Q: The target is a cupin type-2 domain-containing protein from Coriobacteriia: MMIDFSSVEAVSHTNFKGGTGSVTMQAVDDGSVRVMRATLHPHSSLGLHRHMGDAEVAYVLSGTGRIIDDGIERPLTPGALTYCPNGKEHQIVNDGDEDLVVLAVIPRLSDEHPAE

The starting binder is a nanobody, numbered sequentially along its chain: QVQLVESGGGLVQAGDSLRLSCAASGRTEGLFLMGWFRQAPGKERERVASILPFTDKTDYADSVKGRFTISRDNAKRTLYLQMNTLKPEDTAVYYCAAKDVFDEDYWGQGTQVTVSS

Predicted structure:
Amino acid sequence: MMIDFSSVEAVSHTNFKGGTGSVTMQAVDDGSVRVMRATLHPHSSLGLHRHMGDAEVAYVLSGTGRIIDDGIERPLTPGALTYCPNGKEHQIVNDGDEDLVVLAVIPRLSDEHPAE
Amino acid sequence: QVQLVESGGGLVQAGDSLRLSCAASGRTEGLFLMGWFRQAPGKERERVASILPFTDKTDYADSVKGRFTISRDNAKRTLYLQMNTLKPEDTAVYYCAAKDVFDEDYWGQGTQVTVSS
């Protein structure tokens, strides 16, 4: 199947996971993997969070920012790819004046449906 | 925010059918998982049925397979649970639940289903 993000409704959240500013997500989830295009608006961040029962691969489509990966800060530029394994924490930050856009893939490490 | 409101509960006899409805309002476009839970007095809440809006893939507790059907009407923003061949063991408060793409959970207030023998 093909996923066209232009057809996926955008949903915004302020202070997501204790971060700053706002994040907009266009996401689909089949129970096994979540695939999303995430936009960190100017001066926004995803709060520091730990992946539990899943992992995250994020690829920078456009813009710049920083990742804090288990306490180590690294720059994010287009073409950068980050990997946060199960049990590890990370934070993505956009200190700039333009959108930071990433493709994120979040596989679940269990064969069961997500817990409610 | 998302609000969920259940309706359609009531008192029925064993063998009867009943259809529960859950009306969703607010920012419902971001919901990726929806379902029905139930809780009988003195028991832990259990999952009854779930649906993934992206694929319409469904899953059921073993105790209701073949008798209950979850479905949705996206245009009306409504989730349904068709309950056929009801048994006294199905007596519980039934809750509509959903999860959004930010992993926030939403719960309705519940609707009572009572099945007399």
């Amino acid at each position: 199947m093909m996923i066209d993000f232009s057809s996926v409704e955008a949903v915004s959240h302020t202070n997501f996971k204790g971060g700053t500013g706002s994040v907009t997500m266009q996401a689909v989830d089949d129970g096994s993997v979540r695939v999303m295009r995430a936009t960190l608006h100017p001066h926004s961040s995803l709060g520091l969070h730990r992946h539990m029962g899943d992992a995250e691969v994020a690829y920078v489509l456009s813009g710049t920012g920083r990742i804090i990966d288990d306490g180590i800060e690294r720059p994010l530029t287009p073409g950068a790819l980050t990997y946060c394994p199960n049990g590890k924490e990370h934070q993505i930050v956009n200190d700039g004046d333009e959108d930071l856009v990433v493709l994120a893939v979040i596989p679940r490490l269990s064969d069961e449906h997500p817990a409610e | 925010q998302v609000q969920l409101v259940e309706s359609g509960g009531g008192l029925v006899q064993a063998g009867d059918s009943l259809r529960l409805s859950c009306a969703a309002s607010g920012r419902t476009e971001g919901l990726f998982l929806m379902g029905w839970f139930r809780q009988a007095p003195g028991k832990e809440r259990e999952r009854v049925a779930s649906i993934l809006p992206f694929t319409d893939k469904t899953d059921y507790a073993d105790s209701v397979k073949g008798r209950f059907t979850i479905s949705r009407d996206n245009a009306k923003r409504t989730l349904y649970l068709q309950m056929n061949t009801l048994k006294p063991e199905d007596t519980a408060v039934y809750y509509c639940a959903a999860k959004d793409v930010f992993d926030e959970d939403y719960w309705g207030q519940g609707t009572q289903v009572t099945v007399s023998s």

A: All structures and binding outcomes here are computed predictions, and none comes from an assay.

Q: Does F32E+D59S, in CDR1 and CDR2, reduce binding to the target?

A: Yes, it is predicted to. Neither the starting binder nor the variant has a reliable pose, so contacts cannot explain why. The start remains the parent sequence.

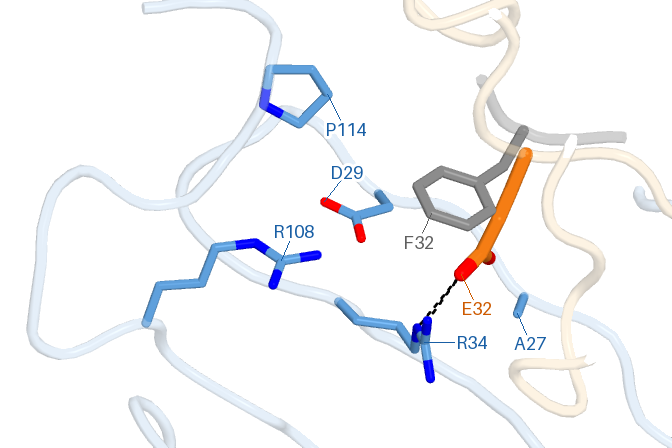
F32E near target Asp29, Arg34 and Arg108, with old side chains gray, new ones orange and target residues blue. Each close-up shows one of several predicted models, with close polar atoms joined by dashes; the text follows the consensus of the predictions, so the two can differ.

Q: With L52H in CDR2, would the binder hold the target more firmly?

A: No, about as firmly in the prediction. Swapping leucine for a polar ring leaves the pose uncertain, and the substitution is dropped.

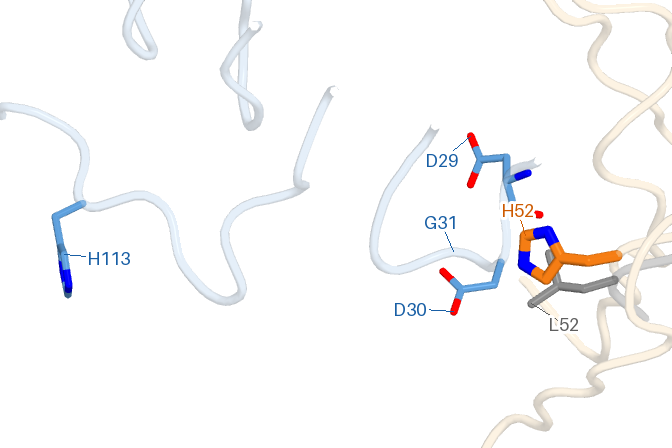
L52H with target Asp29, Asp30, Gly31 and His113.

Q: Is the binder improved by L33K+T55I?

A: Computationally, it appears so. A credible pose emerges, with Ile55 in CDR2 resting against target Asp30 and Lys33 in CDR1 grazing target His113 and Pro114. Added nonpolar surface or a positive charge facing an acidic target could help, but their effects cannot be separated. This becomes the parent sequence.

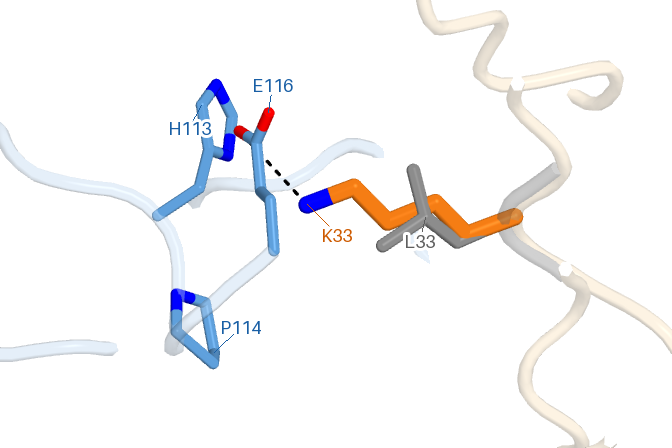
L33K with target His113, Pro114 and Glu116.

Q: Does F54L in CDR2 reduce binding?

A: No, it increases predicted binding and is kept. Leu54 retains phenylalanine's contacts with target Met1, Val28, Asp29 and Asp30, giving up Ile3. Binder Phe32 now meets target Arg108 and binder Leu52 meets target Gly31, while binder Arg27 and Phe102 leave target Ser12. The smaller side chain may let this design settle differently.

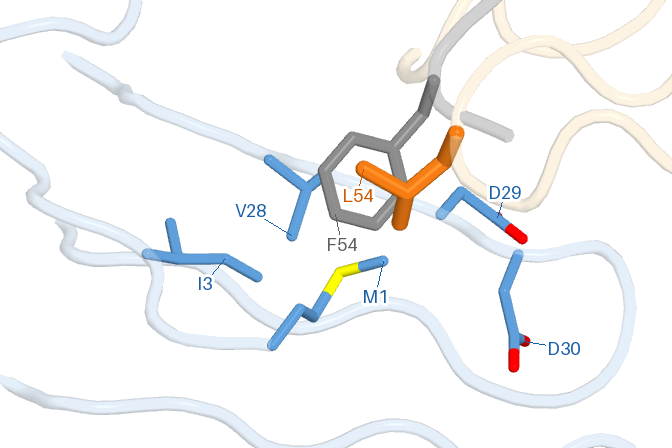
F54L with target Met1, Ile3, Val28, Asp29 and Asp30.

Q: Would D103G in CDR3 give a firmer hold?

A: No, the predicted hold is far weaker, and the pose becomes unreliable. Binder Asp103 forms a salt bridge with target Arg34, which glycine cannot make. That charge pair probably anchors the loop, though glycine's flexibility may also hurt. Asp103 stays.

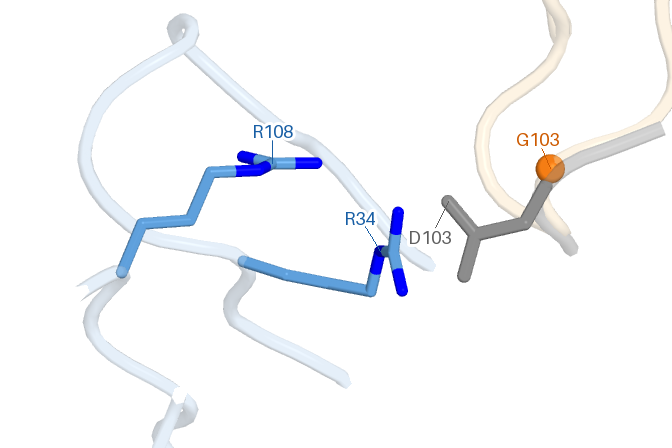
D103G with target Arg34 and Arg108.

Q: Does L54D+I55L+F102I improve the binder?

A: It appears not; predicted binding worsens sharply, with no dependable pose. In the parent sequence, Phe102 in CDR3 covers target Val11, His13, Phe16 and Met25, a largely nonpolar patch that isoleucine may fill poorly. Binder Asp54 would also bring negative charge toward target Asp29 and Asp30, where Ile55 is reshaped too. Blame cannot be assigned, and all three are discarded.

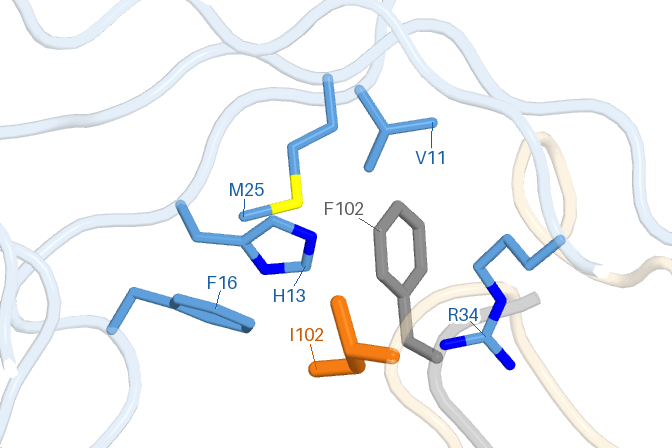
F102I with target Val11, His13, Phe16 and Met25.

Q: Does L52V+I55L+F102H reduce binding?

A: Yes, the predicted drop is large, so the parent sequence stands. Binder Leu55 still touches target Asp30, and Val52 adds that contact to the one with target Gly31. Binder His102 hydrogen bonds to target His13 and retains Met25, but loses Val11 and Phe16. Lost nonpolar contact is a plausible cause, though it is not isolated.

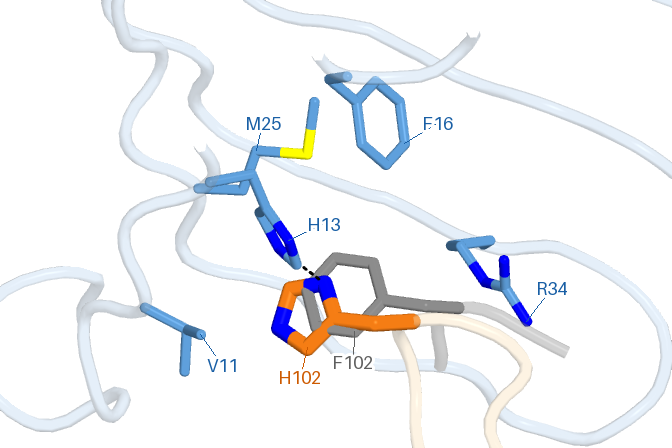
F102H with target Val11, His13, Phe16 and Met25.

Q: Would the binder grip more firmly with F32L+F102S?

A: No, far less firmly by prediction, and no convincing pose remains. Two binder rings disappear: Phe32, which lies against target Asp29 and Arg108, and Phe102, whose nonpolar patch serine is probably too small and polar to cover. Either loss could matter, and neither substitution is kept.

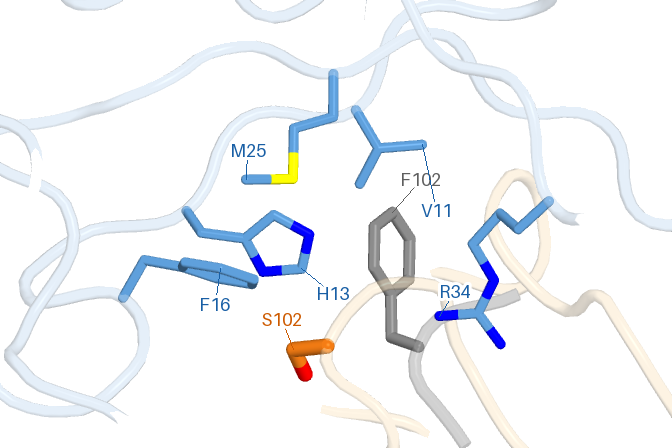
F102S with target Val11, His13, Phe16 and Met25.

Q: Is I55N+F102N an improvement?

A: It appears not; modelled binding falls steeply and the pose is uncertain. Polar amides replace the binder's hydrophobic contacts at both target Asp30 and the patch around Met25. Burying amides without good hydrogen bond partners is costly, which may explain this. The parent sequence is unchanged.

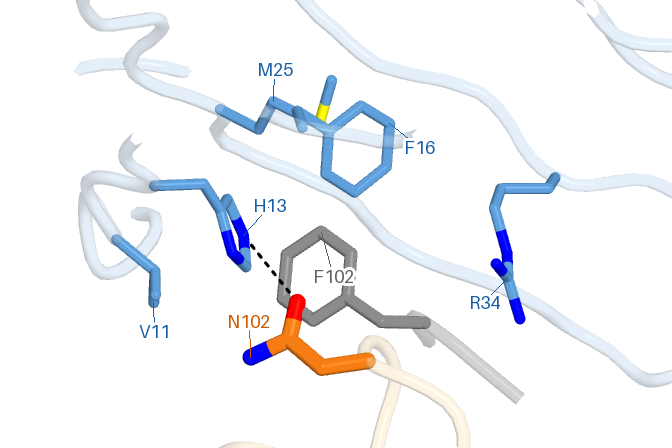
F102N with target Val11, His13, Phe16 and Met25.

Q: Does G30T in CDR1 reduce binding?

A: No, binding is predicted to increase. Binder Gly30 only brushes target Glu9, whereas Thr30 brushes Val11 as well, and binder Arg27 gains contact with that valine. These contacts are modest, so threonine may also help by restraining the loop. It joins the parent sequence.

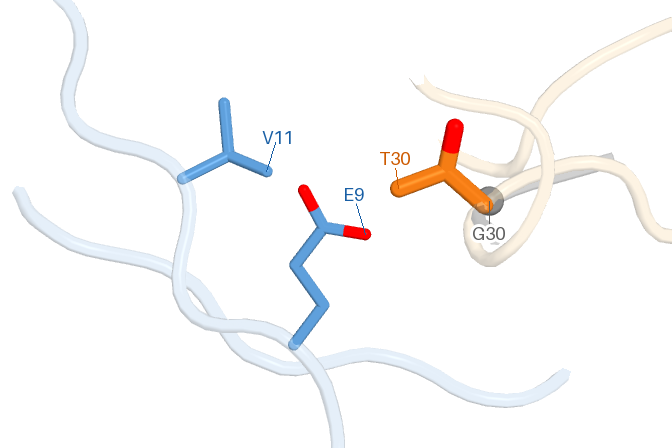
G30T with target Glu9 and Val11.

Q: Would F32Y+P53L make the hold firmer?

A: No, the predicted hold is about the same. Binder Tyr32 stays against target Asp29 and hydrogen bonds to Arg108 and Glu112, while position 53 in CDR2 makes no lasting contact either way. Binder Lys33 gains a salt bridge to target Glu112. The new polar bonds may merely replace bonds to water, and the pair is dropped.

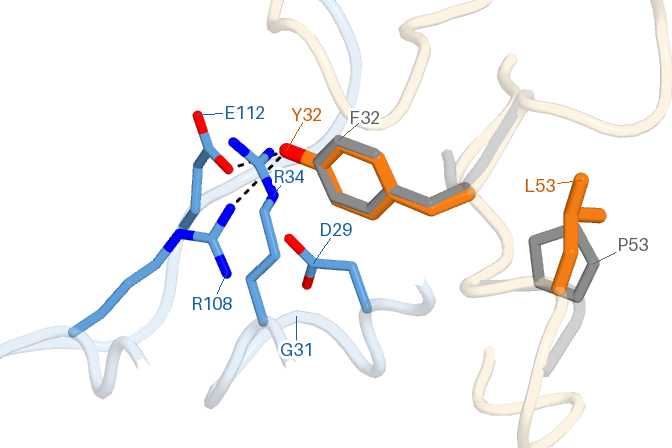
F32Y+P53L with target Asp29, Arg108 and Glu112.

Q: Is the binder improved by L52I+L54F+V101L?

A: It appears not; the prediction barely changes. Binder Ile52 trades target Gly31 for Asp30, and Phe54 adds target Ile3 and Asp29. In CDR3, Leu101 keeps valine's contact with target Ala27 and its backbone hydrogen bond to Arg34, and also leans on that arginine. However, binder Arg27 loses its salt bridge to target Glu9. Gains and losses may cancel, and the parent sequence stays.

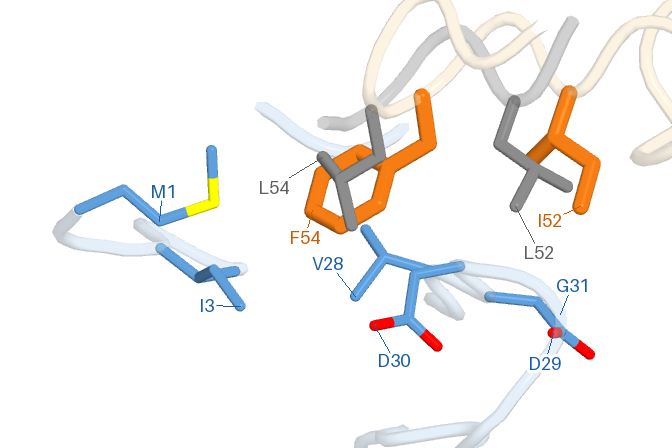
L54F+L52I with target Met1, Ile3, Val28, Asp30 and Gly31.

Q: Does F32Y+L54Q+D103N reduce binding?

A: Yes, greatly in the prediction, leaving no trustworthy pose. Binder Asn103 lacks the charge to pair with target Arg34, and Gln54 puts a polar group where leucine meets target Met1 and Val28. These are likelier causes than Tyr32, which was tolerated earlier. None is carried forward.

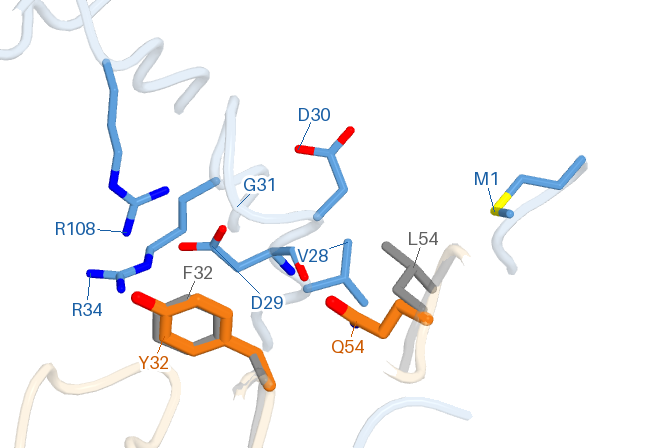
L54Q+F32Y laid onto the earlier design's pose, with target Met1, Val28, Asp29 and Arg108.

Q: With F32S+L54M+I55N, would the binder hold on more firmly?

A: No, the computed hold is much weaker and the pose unreliable. Binder Ser32 removes the ring beside target Arg108, Met54 offers a more flexible chain to target Met1 and Val28, and Asn55 replaces a hydrophobic contact with target Asp30. Any of these could contribute, and all are dropped.

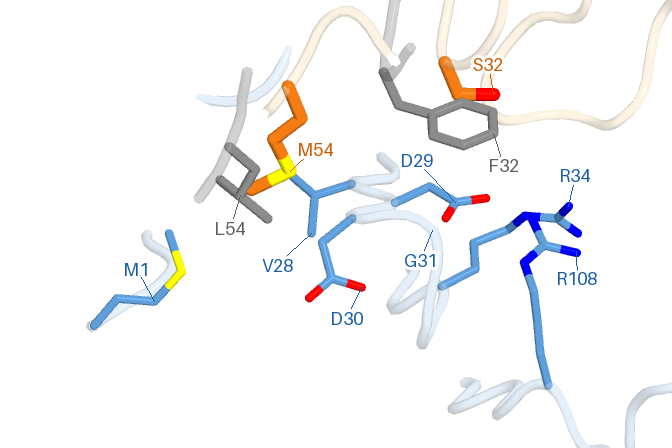
L54M+F32S with target Met1, Val28, Asp29 and Arg108.

Q: Does E29S+F32Y+M34V, all in CDR1, improve the binder?

A: By prediction, it appears so. Binder Glu29 lies against target Glu9, and Ser29 replaces that likely repulsion with a hydrogen bond. Binder Tyr32 keeps the ring's contacts with target Asp29 and Arg108, adds Gly31, and hydrogen bonds to Arg108. Binder position 34 has no steady target contact before or after. This trial cannot divide the credit, and all three enter the parent sequence.

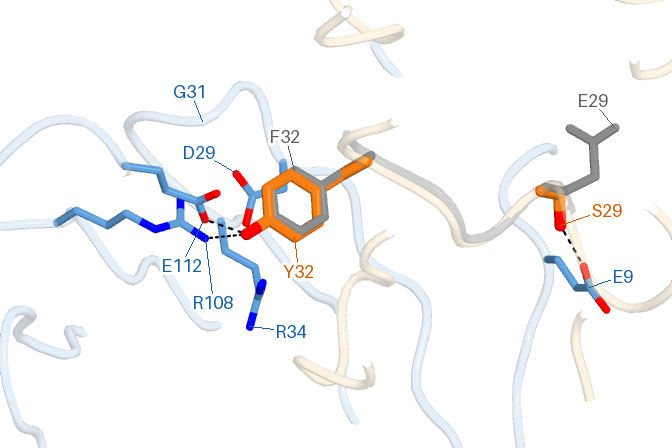
F32Y+E29S with target Glu9, Asp29, Gly31 and Arg108.

Q: Does Y32F reduce binding?

A: No, predicted binding holds. Binder Phe32 loses the hydrogen bond and the contact with target Gly31, but still rests on target Asp29 and Arg108. The hydroxyl therefore seems dispensable, suggesting that the previous gain owes more to E29S, M34V or both. With no improvement, Tyr32 stays.

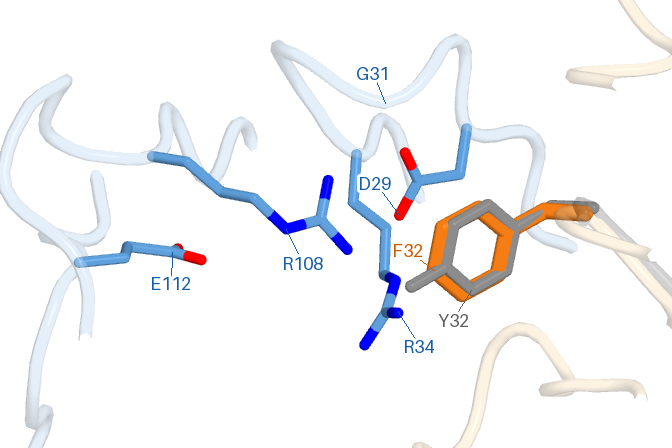
Y32F with target Asp29, Gly31 and Arg108.

Q: Would L54F+F102P give a firmer hold?

A: No, a far weaker one is predicted, and the pair is rejected. Binder Phe54 adds target Ile3, but Pro102 touches only target Phe16, abandoning Val11, His13 and Met25. A new salt bridge from binder Asp103 to target Arg108 does not compensate. Since Phe54 was tolerated in an earlier combination, proline is the likelier cause.

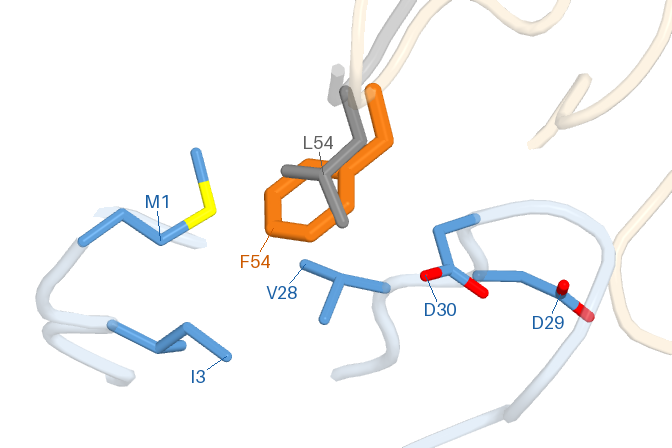
L54F with target Met1, Ile3, Val28, Asp29 and Asp30.

Q: Which design is best overall?

A: The one carrying E29S+G30T+F32Y+L33K+M34V+F54L+T55I, which has a confident modelled interface and far better predicted binding than the start: QVQLVESGGGLVQAGDSLRLSCAASGRTSTLYKVGWFRQAPGKERERVASILPLIDKTDYADSVKGRFTISRDNAKRTLYLQMNTLKPEDTAVYYCAAKDVFDEDYWGQGTQVTVSS

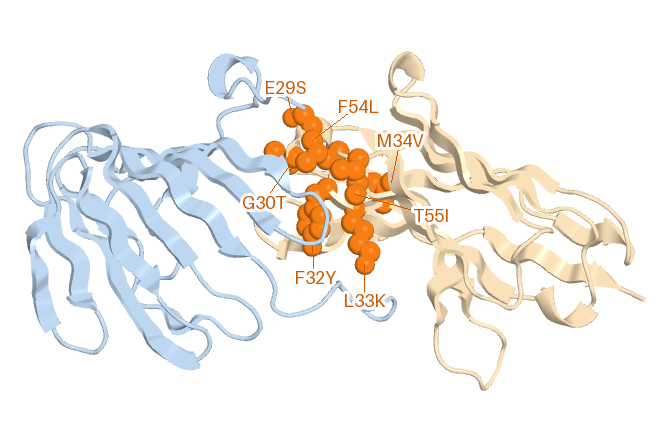
The final complex, with the target pale blue, the binder pale orange and side chains that differ from the start as orange spheres.

Q: What does this target want from a binder?

A: In CDR3, the predictions favor Asp103 paired with target Arg34, and Phe102 covering target Val11, His13 and Met25. Every variant replacing either fares far worse, although only position 103 is changed alone. Beside them, binder Val101 contacts target Ala27 and Val28 and bonds through its backbone to Arg34.

In CDR2, they favor hydrophobic side chains: Leu52 against target Gly31, Leu54 against Met1 and Val28 through Asp30, and Ile55 against Asp30. In CDR1, they favor phenylalanine or tyrosine at 32 against target Asp29 and Arg108, threonine over glycine at 30, and Arg27 and Ser29 as partners for target Glu9.

The predictions argue against removing the charge at binder position 103 and, less certainly because substitutions come in combinations, against losing the rings at 32 and 102, putting polar residues at 54 or 55, or facing target Glu9 with another acid.